# A Nanobody on a Helical Face: Reading an Interface Change by Change

The surface this binder covers is a patch of helices, greasy in places and charged in others, on DNA protection during starvation protein 2, a bacterial protein. Proteins of this family shield DNA in starving cells. The binder is a nanobody, a single antibody domain that reaches its target mainly through three loops, CDR1, CDR2 and CDR3.

Target sequence: MKIDIGITDKQRKKVADGLSHFMADAYTLYMKTHNYHWNVTGPMFNSLHLMFEGQYNEQWIALDAIAERIRSLGFKAPGTYAQLAKLTSIAEDAEGMTPEAKEMIKQLVLGNEAVCRSARKVLKAADEAGDEPTADLLTQRLVIHEKNAWMLRSLLD

Starting binder: QVQLVESGGGSVQAGGSLRLSCAASGYTDDIFVTAWFRQAPGKGDERVAVIFPFYGFANYADSVKGRFTISQDNAKNTVYLQMNSLKPEDTALYYCASISIGRDLSLSLNWGQGTQVTVSS

Predicted structure:
């Protein structure tokens, strides 16, 4: 059946393309946060292990919501390593290197902020299309990622 | 800063239920995460449940899944652990820990003193 939700095929495609880039950034941030949860050591271990646990789990659930919005707009979501690596703007850690706890925190601040910038780019397309459900999703993601960045940055001061 | 006080422990027959409380005292704006741990005689500590209020989810140890439920009452700054279908193996000192956000936006990790749960066959 054809999608007939009051948004044109062109508008839905533009929003879905933006969401695919945003999802790649969100997915990359999720992987970094999960990796740091596994590998963090040092005097901040208890606080960071719990904080990263909360963050990666929330991010994992959010990936499903993002992907299903792309699907609801009528397009395939990116889901392979190659697809996500091509789309993301977030740099991975050097192969075989695990940063120290302070650098982990710094990298996650940068990652949350990159996701915020990516979300705002898509928000502009969603607004132009009158795509209120996508705008609502992105607004909720901004609340989460901005709070995550703030809490993480507070640990560096 | 924030002090955590557990309550609701006691003795119960196998198959029974108890509800533990972890009450936060002292001023705080938010609690980011609260976890329940237990220490049985001769065993190491086990995290049995954790709740992240801001993210809206909870996780459980496999040993208690389906029997224990963690929940929060934000109005009372209290986290609960509802323990159903209790087994003698659940006998332990139960204590909570939390990370809270202070008015100055600092984070602190706090531990409670614990409450004893004894499950008899």
């Amino acid at each position: 059946m054809k999608i007939d939700i009051g948004i044109t095929d062109k508008q839905r495609k533009k929003v879905a393309d933006g969401l695919s880039h945003f999802m790649a950034d969100a997915y990359t941030l999720y992987m970094k946060t999960h990796n740091y949860h596994w590998n963090v050591t040092g005097p901040m271990f208890n606080s960071l292990h719990l904080m990263f646990e909360g963050q990666y789990n929330e991010q994992w659930i959010a990936l499903d919501a993002i992907a299903e919005r792309i699907r609801s707009l009528g397009f395939k979501a990116p889901g392979t390593y190659a697809q996500l690596a091509k789309l993301t703007s977030i740099a991975e850690d050097a192969e075989g290197m695990t940063p120290e706890a302070k650098e982990m925190i710094k990298q996650l601040v940068l990652g949350n902020e990159a996701v915020c910038r990516s979300a705002r780019k898509v928000l502009k397309a969603a607004d132009e299309a009158g795509d209120e459900p996508t705008a609502d999703l992105l607004t909720q993601r901004l609340v989460i990622h901005e709070k995550n960045a703030w809490m993480l940055r507070s640990l560096l001061d | 800063q924030v002090q955590l006080v557990e309550s609701g422990g006691g003795s119960v027959q196998a198959g029974g239920s108890l509800r533990l409380s972890c009450a936060a005292s002292g001023y705080t704006d938010d609690i980011f995460v609260t976890a329940w741990f237990r220490q049985a005689p001769g065993k190491g500590d086990e995290r049995v449940a954790v709740i992240f209020p801001f993210y809206g989810f909870a996780n459980y140890a496999d040993s208690v899944k389906g029997r224990f439920t963690i929940s929060q009452d934000n109005a009372k700054n209290t986290v609960y652990l509802q323990m159903n279908s209790l087994k003698p193996e659940d006998t332990a000192l139960y204590y909570c820990a939390s990370i809270s956000i202070g008015r100055d936006l600092s984070l602190s990790l706090n531990w409670g003193q614990g409450t004893q749960v004894t499950v008899s066959s």

No binding experiment stands behind this account: structures and outcomes alike are computed by a model. Residues are numbered sequentially along each chain.

One part of the target's patch runs from Asn46 to Ile61, the other from Val143 to Leu155. In the starting model, the binder's CDR1 places Phe32 on the target's Met51 and Met151, and Val33 on Leu50, while Asp30 forms a salt bridge with Lys147. Framework Arg47 pairs with Glu53. CDR2 supplies Phe52, Phe54, Tyr55 and Phe57; CDR3 supplies Ile99, Ile101, Leu107 and Leu109. Each mutant below is built from, and compared with, the best design so far.

## Mutant 1: positions 50, 59 and 107

The changes are valine 50 to arginine, asparagine 59 to glutamine, and leucine 107 to valine. Flag on this trio: a possible affinity loss, predicted to be large. The best design so far stays as it was.

In CDR2, Val50 lightly touches the target's Leu50 and Glu53, and Asn59 grazes Glu53 and Asn57. In CDR3, Leu107 rests against Leu155. With all three changed, the model finds no dependable placement. Arginine's bulk and charge may suit the spot beside Leu50 poorly, but the changes cannot be separated.

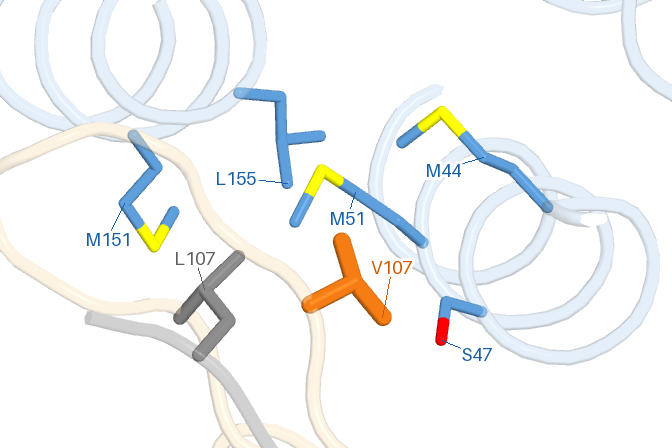
Leucine 107 to valine, with the old side chain in gray, the new one in orange and target residues, including Met51, Met151 and Leu155, in blue. Throughout, dashed lines are the polar contacts of just the one model drawn; the text goes by what most predictions agree on, which may be fewer bonds.

## Mutant 2: positions 57 and 109

Here phenylalanine 57 becomes glutamate and leucine 109 becomes serine. If both changes were made, binding to the target would probably be badly compromised, by the model's estimate. The best design so far is kept.

Phe57, in CDR2, lies on the target's Gly54 and Asn57; Leu109, in CDR3, covers Asn46. The model cannot place the mutant reliably. Both changes swap a greasy side chain for a polar one, which probably weakens packing, though neither is tested alone.

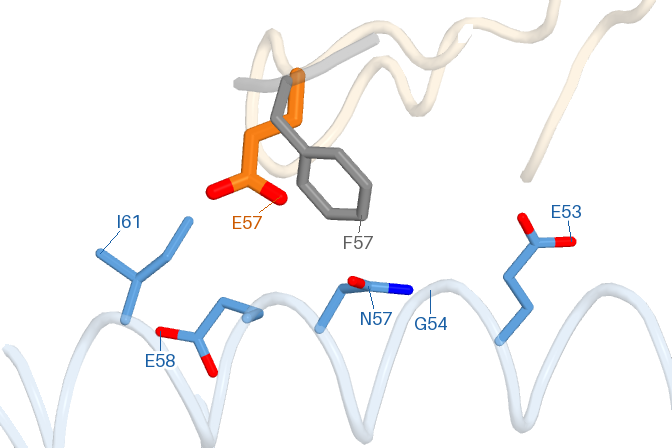
Phenylalanine 57 to glutamate, near the target's Gly54, Asn57 and Glu58.

## Mutant 3: position 54

A single change turns phenylalanine 54 into aspartate. For this variant, the interface with the target is predicted to bind far worse. The best design so far is unchanged.

Phe54 sits in CDR2 and packs against the target's Ile144 and Lys147. Aspartate's negative charge might seem a match for Lys147, yet the model no longer gives a trustworthy pose. The likely inference is that the lost hydrophobic bulk matters more than any charge attraction gained.

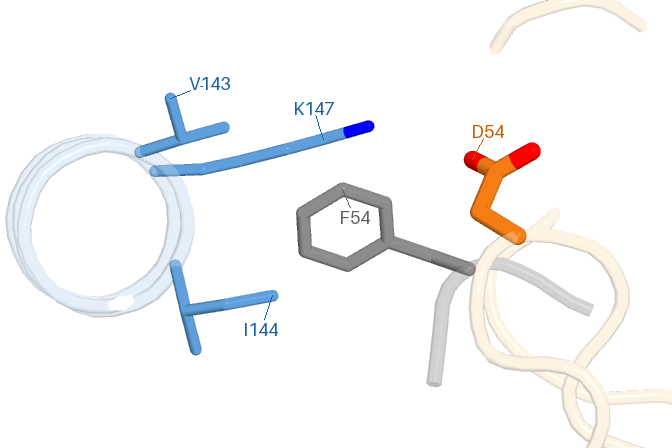
Phenylalanine 54 to aspartate, near the target's Val143, Ile144 and Lys147.

## Mutant 4: positions 50, 55 and 59

All three changes fall in CDR2: valine 50 to leucine, tyrosine 55 to glutamine, and asparagine 59 to leucine. So here is the deal with this variant: the model expects it to bind the target far worse. The best design so far carries on.

Tyr55 has the most to lose. It packs on the target's Gly54, Gln55 and Glu58 and hydrogen-bonds to Asn148, whereas Val50 and Asn59 make only light contact. No firm pose emerges for the mutant. Glutamine is polar but has no aromatic ring, a plausible part of the loss, though the trio hides each share.

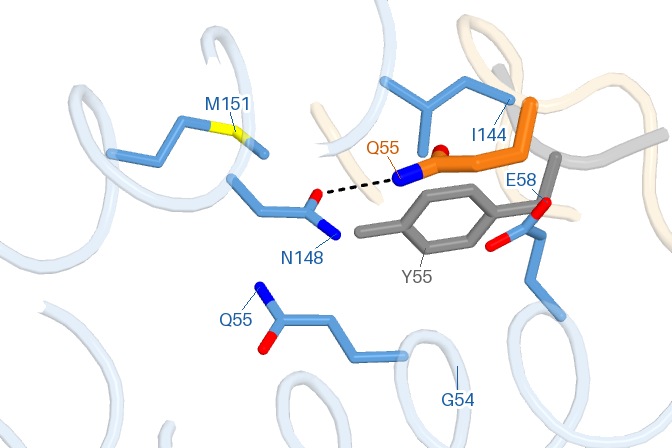
Tyrosine 55 to glutamine, near the target's Gly54, Gln55, Glu58 and Asn148.

## Mutant 5: positions 52, 57 and 99

Phenylalanine 52 and phenylalanine 57 both become isoleucine, and isoleucine 99 becomes leucine. Flag on the combination: a possible affinity loss, again predicted to be large. The best design so far does not change.

In CDR2, Phe52 covers the target's Glu53 and Gly54, and Phe57 covers Gly54 and Asn57. In CDR3, Ile99 meets Ser47 and Leu50. The model has no reliable pose to offer. Every replacement is still hydrophobic, so greasiness alone is evidently not enough; losing two aromatic rings at once may contribute.

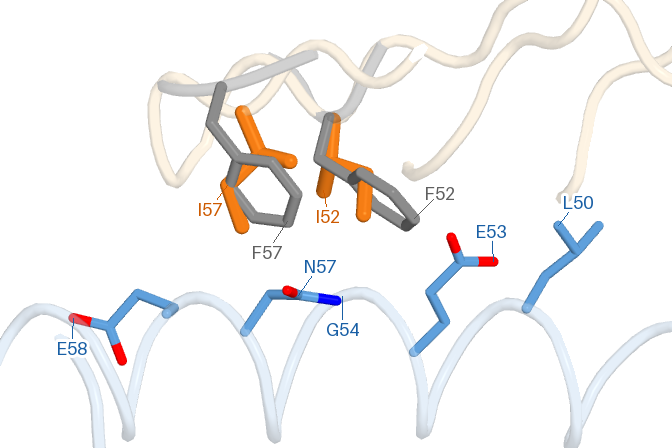
Phenylalanines 52 and 57 to isoleucine, near the target's Leu50, Glu53, Gly54 and Asn57.

## Mutant 6: position 33

Valine 33 becomes isoleucine. If this change were made, binding to the target would probably be compromised, plainly but less drastically than in a collapse of the pose. The best design so far remains in place.

Val33, in CDR1, packs on the target's Leu50. Isoleucine keeps that contact and adds Met51. More contact with a worse prediction is a useful warning: the contacts do not explain this result.

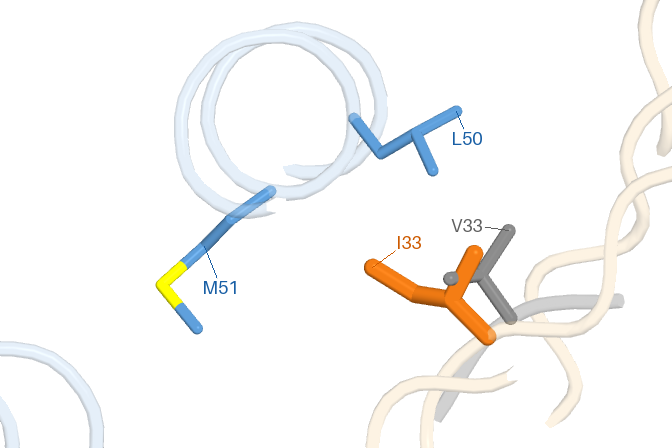
Valine 33 to isoleucine, near the target's Leu50 and Met51.

## Mutant 7: position 101

Isoleucine 101 becomes valine. For this variant, the interface with the target is predicted to bind better. It becomes the best design so far, and valine 101 is carried forward.

Position 101 lies in CDR3, where isoleucine packs on the target's Trp150. Valine, slightly smaller and equally hydrophobic, does the same. The contact list therefore shows that the change is tolerated, but not why it helps.

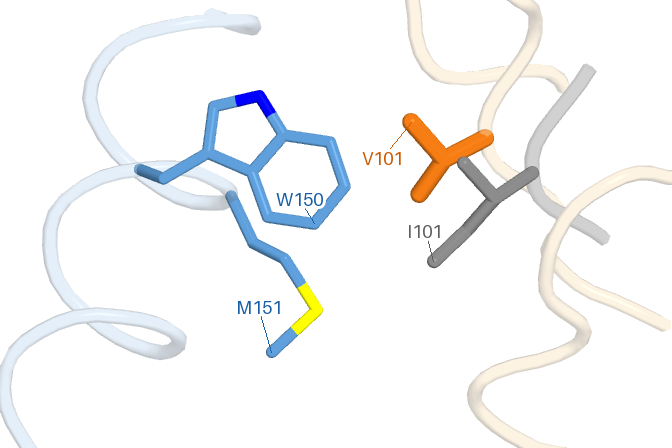
Isoleucine 101 to valine, near the target's Trp150 and Met151.

## Mutant 8: positions 52, 100 and 109

Phenylalanine 52 becomes tryptophan, serine 100 becomes valine, and leucine 109 becomes methionine. So the deal with this variant is that the model expects it to bind the target better. All three changes enter the best design so far.

In CDR2, Phe52 packs on the target's Leu50, Glu53 and Gly54. Tryptophan still packs on Glu53 and Gly54, and its side chain hydrogen-bonds to the backbone of Leu50. In CDR3, residue 100 has no steady target contact before or after, and methionine 109 keeps leucine's place on Asn46. Tryptophan's added hydrogen bond is an attractive explanation, but the gain belongs to the set.

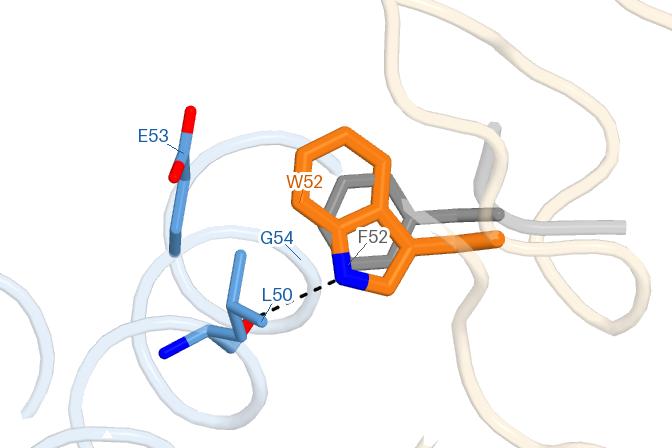
Phenylalanine 52 to tryptophan, near the target's Leu50, Glu53 and Gly54.

## Mutant 9: position 99

Isoleucine 99 becomes tryptophan. Flag on this change: a possible affinity loss, predicted to be large. The best design so far holds.

Ile99, in CDR3, packs on the target's Ser47 and Leu50. With tryptophan there, the model loses any dependable pose. Tryptophan is hydrophobic too, so its much greater size is the likelier problem.

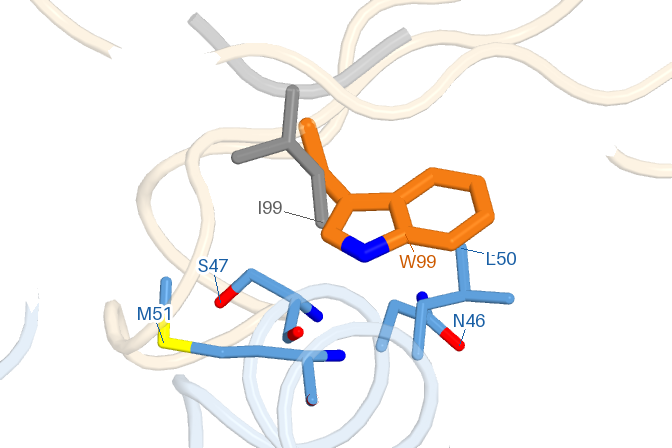
Isoleucine 99 to tryptophan, near the target's Asn46, Ser47, Leu50 and Met51.

## Mutant 10: positions 55 and 107

Tyrosine 55 becomes phenylalanine and leucine 107 becomes lysine. If both changes were made, binding to the target would probably be severely compromised, according to the model. The best design so far is retained.

Tyr55 now packs on the target's Gly54, Gln55, Glu58 and Asn148, and also hydrogen-bonds to Asn148. Leu107 packs on Leu155. Neither contact set can be traced in the mutant, which lacks a reliable pose. Phenylalanine keeps the ring but not the hydroxyl, while lysine brings charge to a greasy contact; either could hurt.

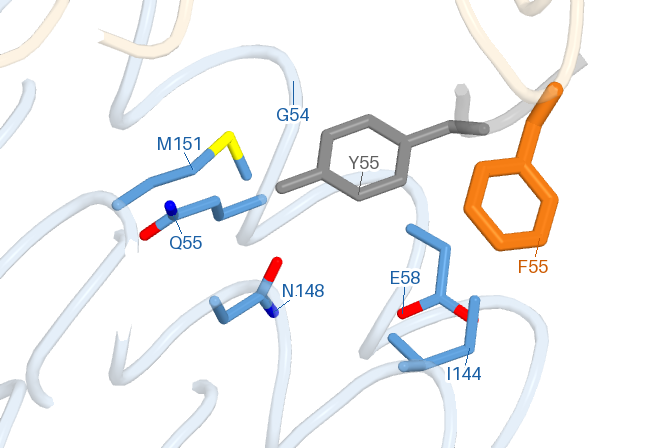
Tyrosine 55 to phenylalanine, near the target's Gly54, Gln55, Glu58 and Asn148.

## Mutant 11: position 55

Tyrosine 55 becomes lysine, alone. For this variant, the interface with the target is predicted to bind far worse. The best design so far stands.

The same CDR2 tyrosine is at stake, with its packing on the target's Gly54, Gln55, Glu58 and Asn148 and its hydrogen bond to Asn148. Lysine's positive charge could in principle attract Glu58, but no convincing pose results. It probably cannot replace the packing of an aromatic ring.

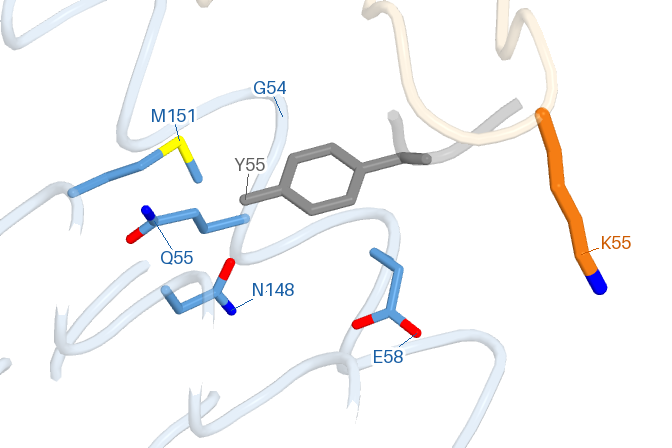
Tyrosine 55 to lysine, near the target's Gly54, Gln55, Glu58 and Asn148.

## Mutant 12: positions 54, 55 and 107

Phenylalanine 54 becomes leucine, tyrosine 55 becomes tryptophan, and leucine 107 becomes tyrosine. So here is how this variant fares: the model expects it to bind the target far worse. The best design so far passes on unaltered.

Phe54 packs on the target's Ile144 and Lys147, Tyr55 holds its CDR2 contacts around Gly54 and Asn148, and Leu107 rests on Leu155. The model cannot settle the mutant on the surface. The new side chains differ in size and shape from the old, which may upset the fit, but no single change can be blamed.

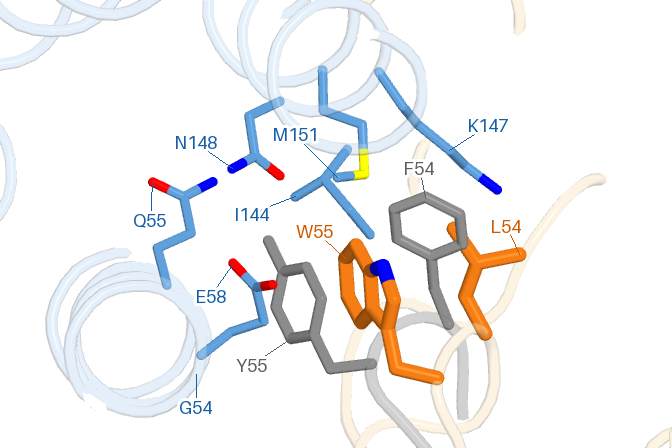
Phenylalanine 54 to leucine and tyrosine 55 to tryptophan, near the target's Gly54, Ile144, Lys147 and Asn148.

## Mutant 13: position 101

Valine 101 becomes phenylalanine. Flag on this change: a possible no-op for affinity, since the model predicts about the same binding. The best design so far keeps valine.

Val101 makes only light contact with the target's Trp150 and Met151. Phenylalanine packs on Met151, and the backbone of the binder's Leu107 gains a hydrogen bond to Ser47. These apparent gains bring no predicted benefit, and the contacts do not say why.

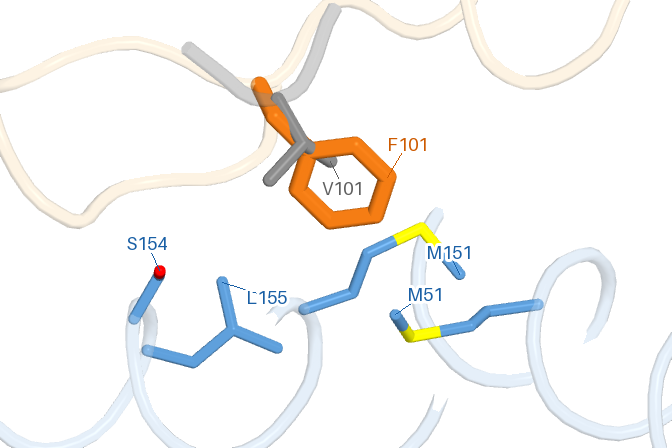
Valine 101 to phenylalanine, near the target's Met51, Met151, Ser154 and Leu155.

## Mutant 14: positions 29 and 99

Aspartate 29 becomes proline and isoleucine 99 becomes leucine. If both changes were made, binding to the target would probably be improved. Both join the best design so far.

Residue 29, in CDR1, has no steady target contact in either form. In CDR3, isoleucine 99 packs on the target's Ser47 and Leu50, whereas leucine packs on Met51. Leucine is the same size and just as greasy, so it plausibly suits this surface, but proline's share is unknown.

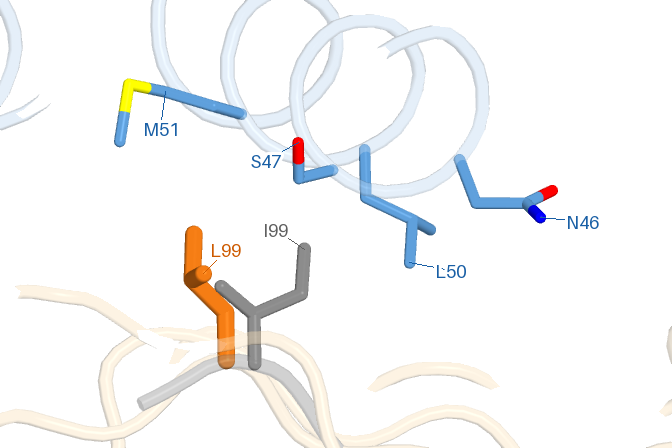
Isoleucine 99 to leucine, near the target's Asn46, Ser47, Leu50 and Met51.

## Mutant 15: positions 57 and 106

Phenylalanine 57 becomes isoleucine and serine 106 becomes lysine. For this variant, the interface with the target is predicted to bind better. It becomes the best design so far, with both changes kept.

In CDR2, Phe57 packs on the target's Gly54, Asn57 and Glu58. Isoleucine gives up Gly54, keeps the other two and reaches Ile61, a hydrophobic pairing that may help. In CDR3, lysine 106 only grazes Ser154, where serine had no steady contact. Tyr55 also gains packing on Ile144. The two changes share the credit.

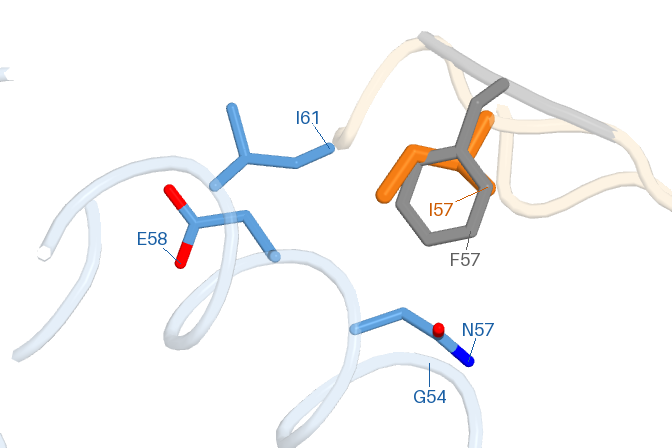
Phenylalanine 57 to isoleucine, near the target's Gly54, Asn57, Glu58 and Ile61.

## The best design

Mutant 15 is the overall best, predicted to bind far better than the starting design, with a confidently modelled interface.

Final binder: QVQLVESGGGSVQAGGSLRLSCAASGYTPDIFVTAWFRQAPGKGDERVAVIWPFYGIANYADSVKGRFTISQDNAKNTVYLQMNSLKPEDTALYYCASLVVGRDLKLSMNWGQGTQVTVSS

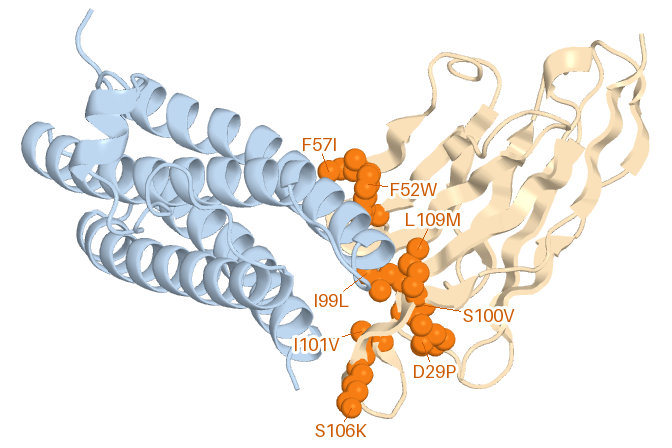
The whole final complex, with the target in pale blue, the binder in pale orange and the side chains that differ from the start as orange spheres.

## What this target wants from a binder

The predictions favor a mostly hydrophobic binding face with a few well-placed polar contacts. At the center is tyrosine 55, which packs around the target's Gly54 and Glu58 and hydrogen-bonds to Asn148. Lysine alone is predicted to be ruinous there; glutamine, phenylalanine and tryptophan also appear only in failed predictions, though always beside other changes.

Position 54 favors phenylalanine against Ile144 and Lys147. Aspartate fails alone, and leucine fails only in company. Position 52 does well with tryptophan, within a successful set. Position 57 accepts isoleucine in the best design, although the same residue appears in the failed mutant 5, so surroundings matter. Glutamate there is doubtful, having been tried only alongside another change.

In CDR3, position 99 favors a medium-sized greasy side chain, with leucine in the best design and tryptophan apparently too large. Position 101 tolerates valine or phenylalanine equally in the predictions, with valine favored over isoleucine. Leucine 107 is worth keeping: valine, lysine and tyrosine all sit in failed combinations, but none was tested alone. Methionine suits position 109 in a successful set. In CDR1, valine 33 is favored over isoleucine.

Phenylalanine 32 and arginine 47, which pairs with the target's Glu53, were never varied, so their contacts suggest value without testing it. Above all, avoid putting charge where the binder packs on greasy residues, and avoid judging a change by its contact count: mutants 6 and 13 gain contacts without any predicted gain in binding.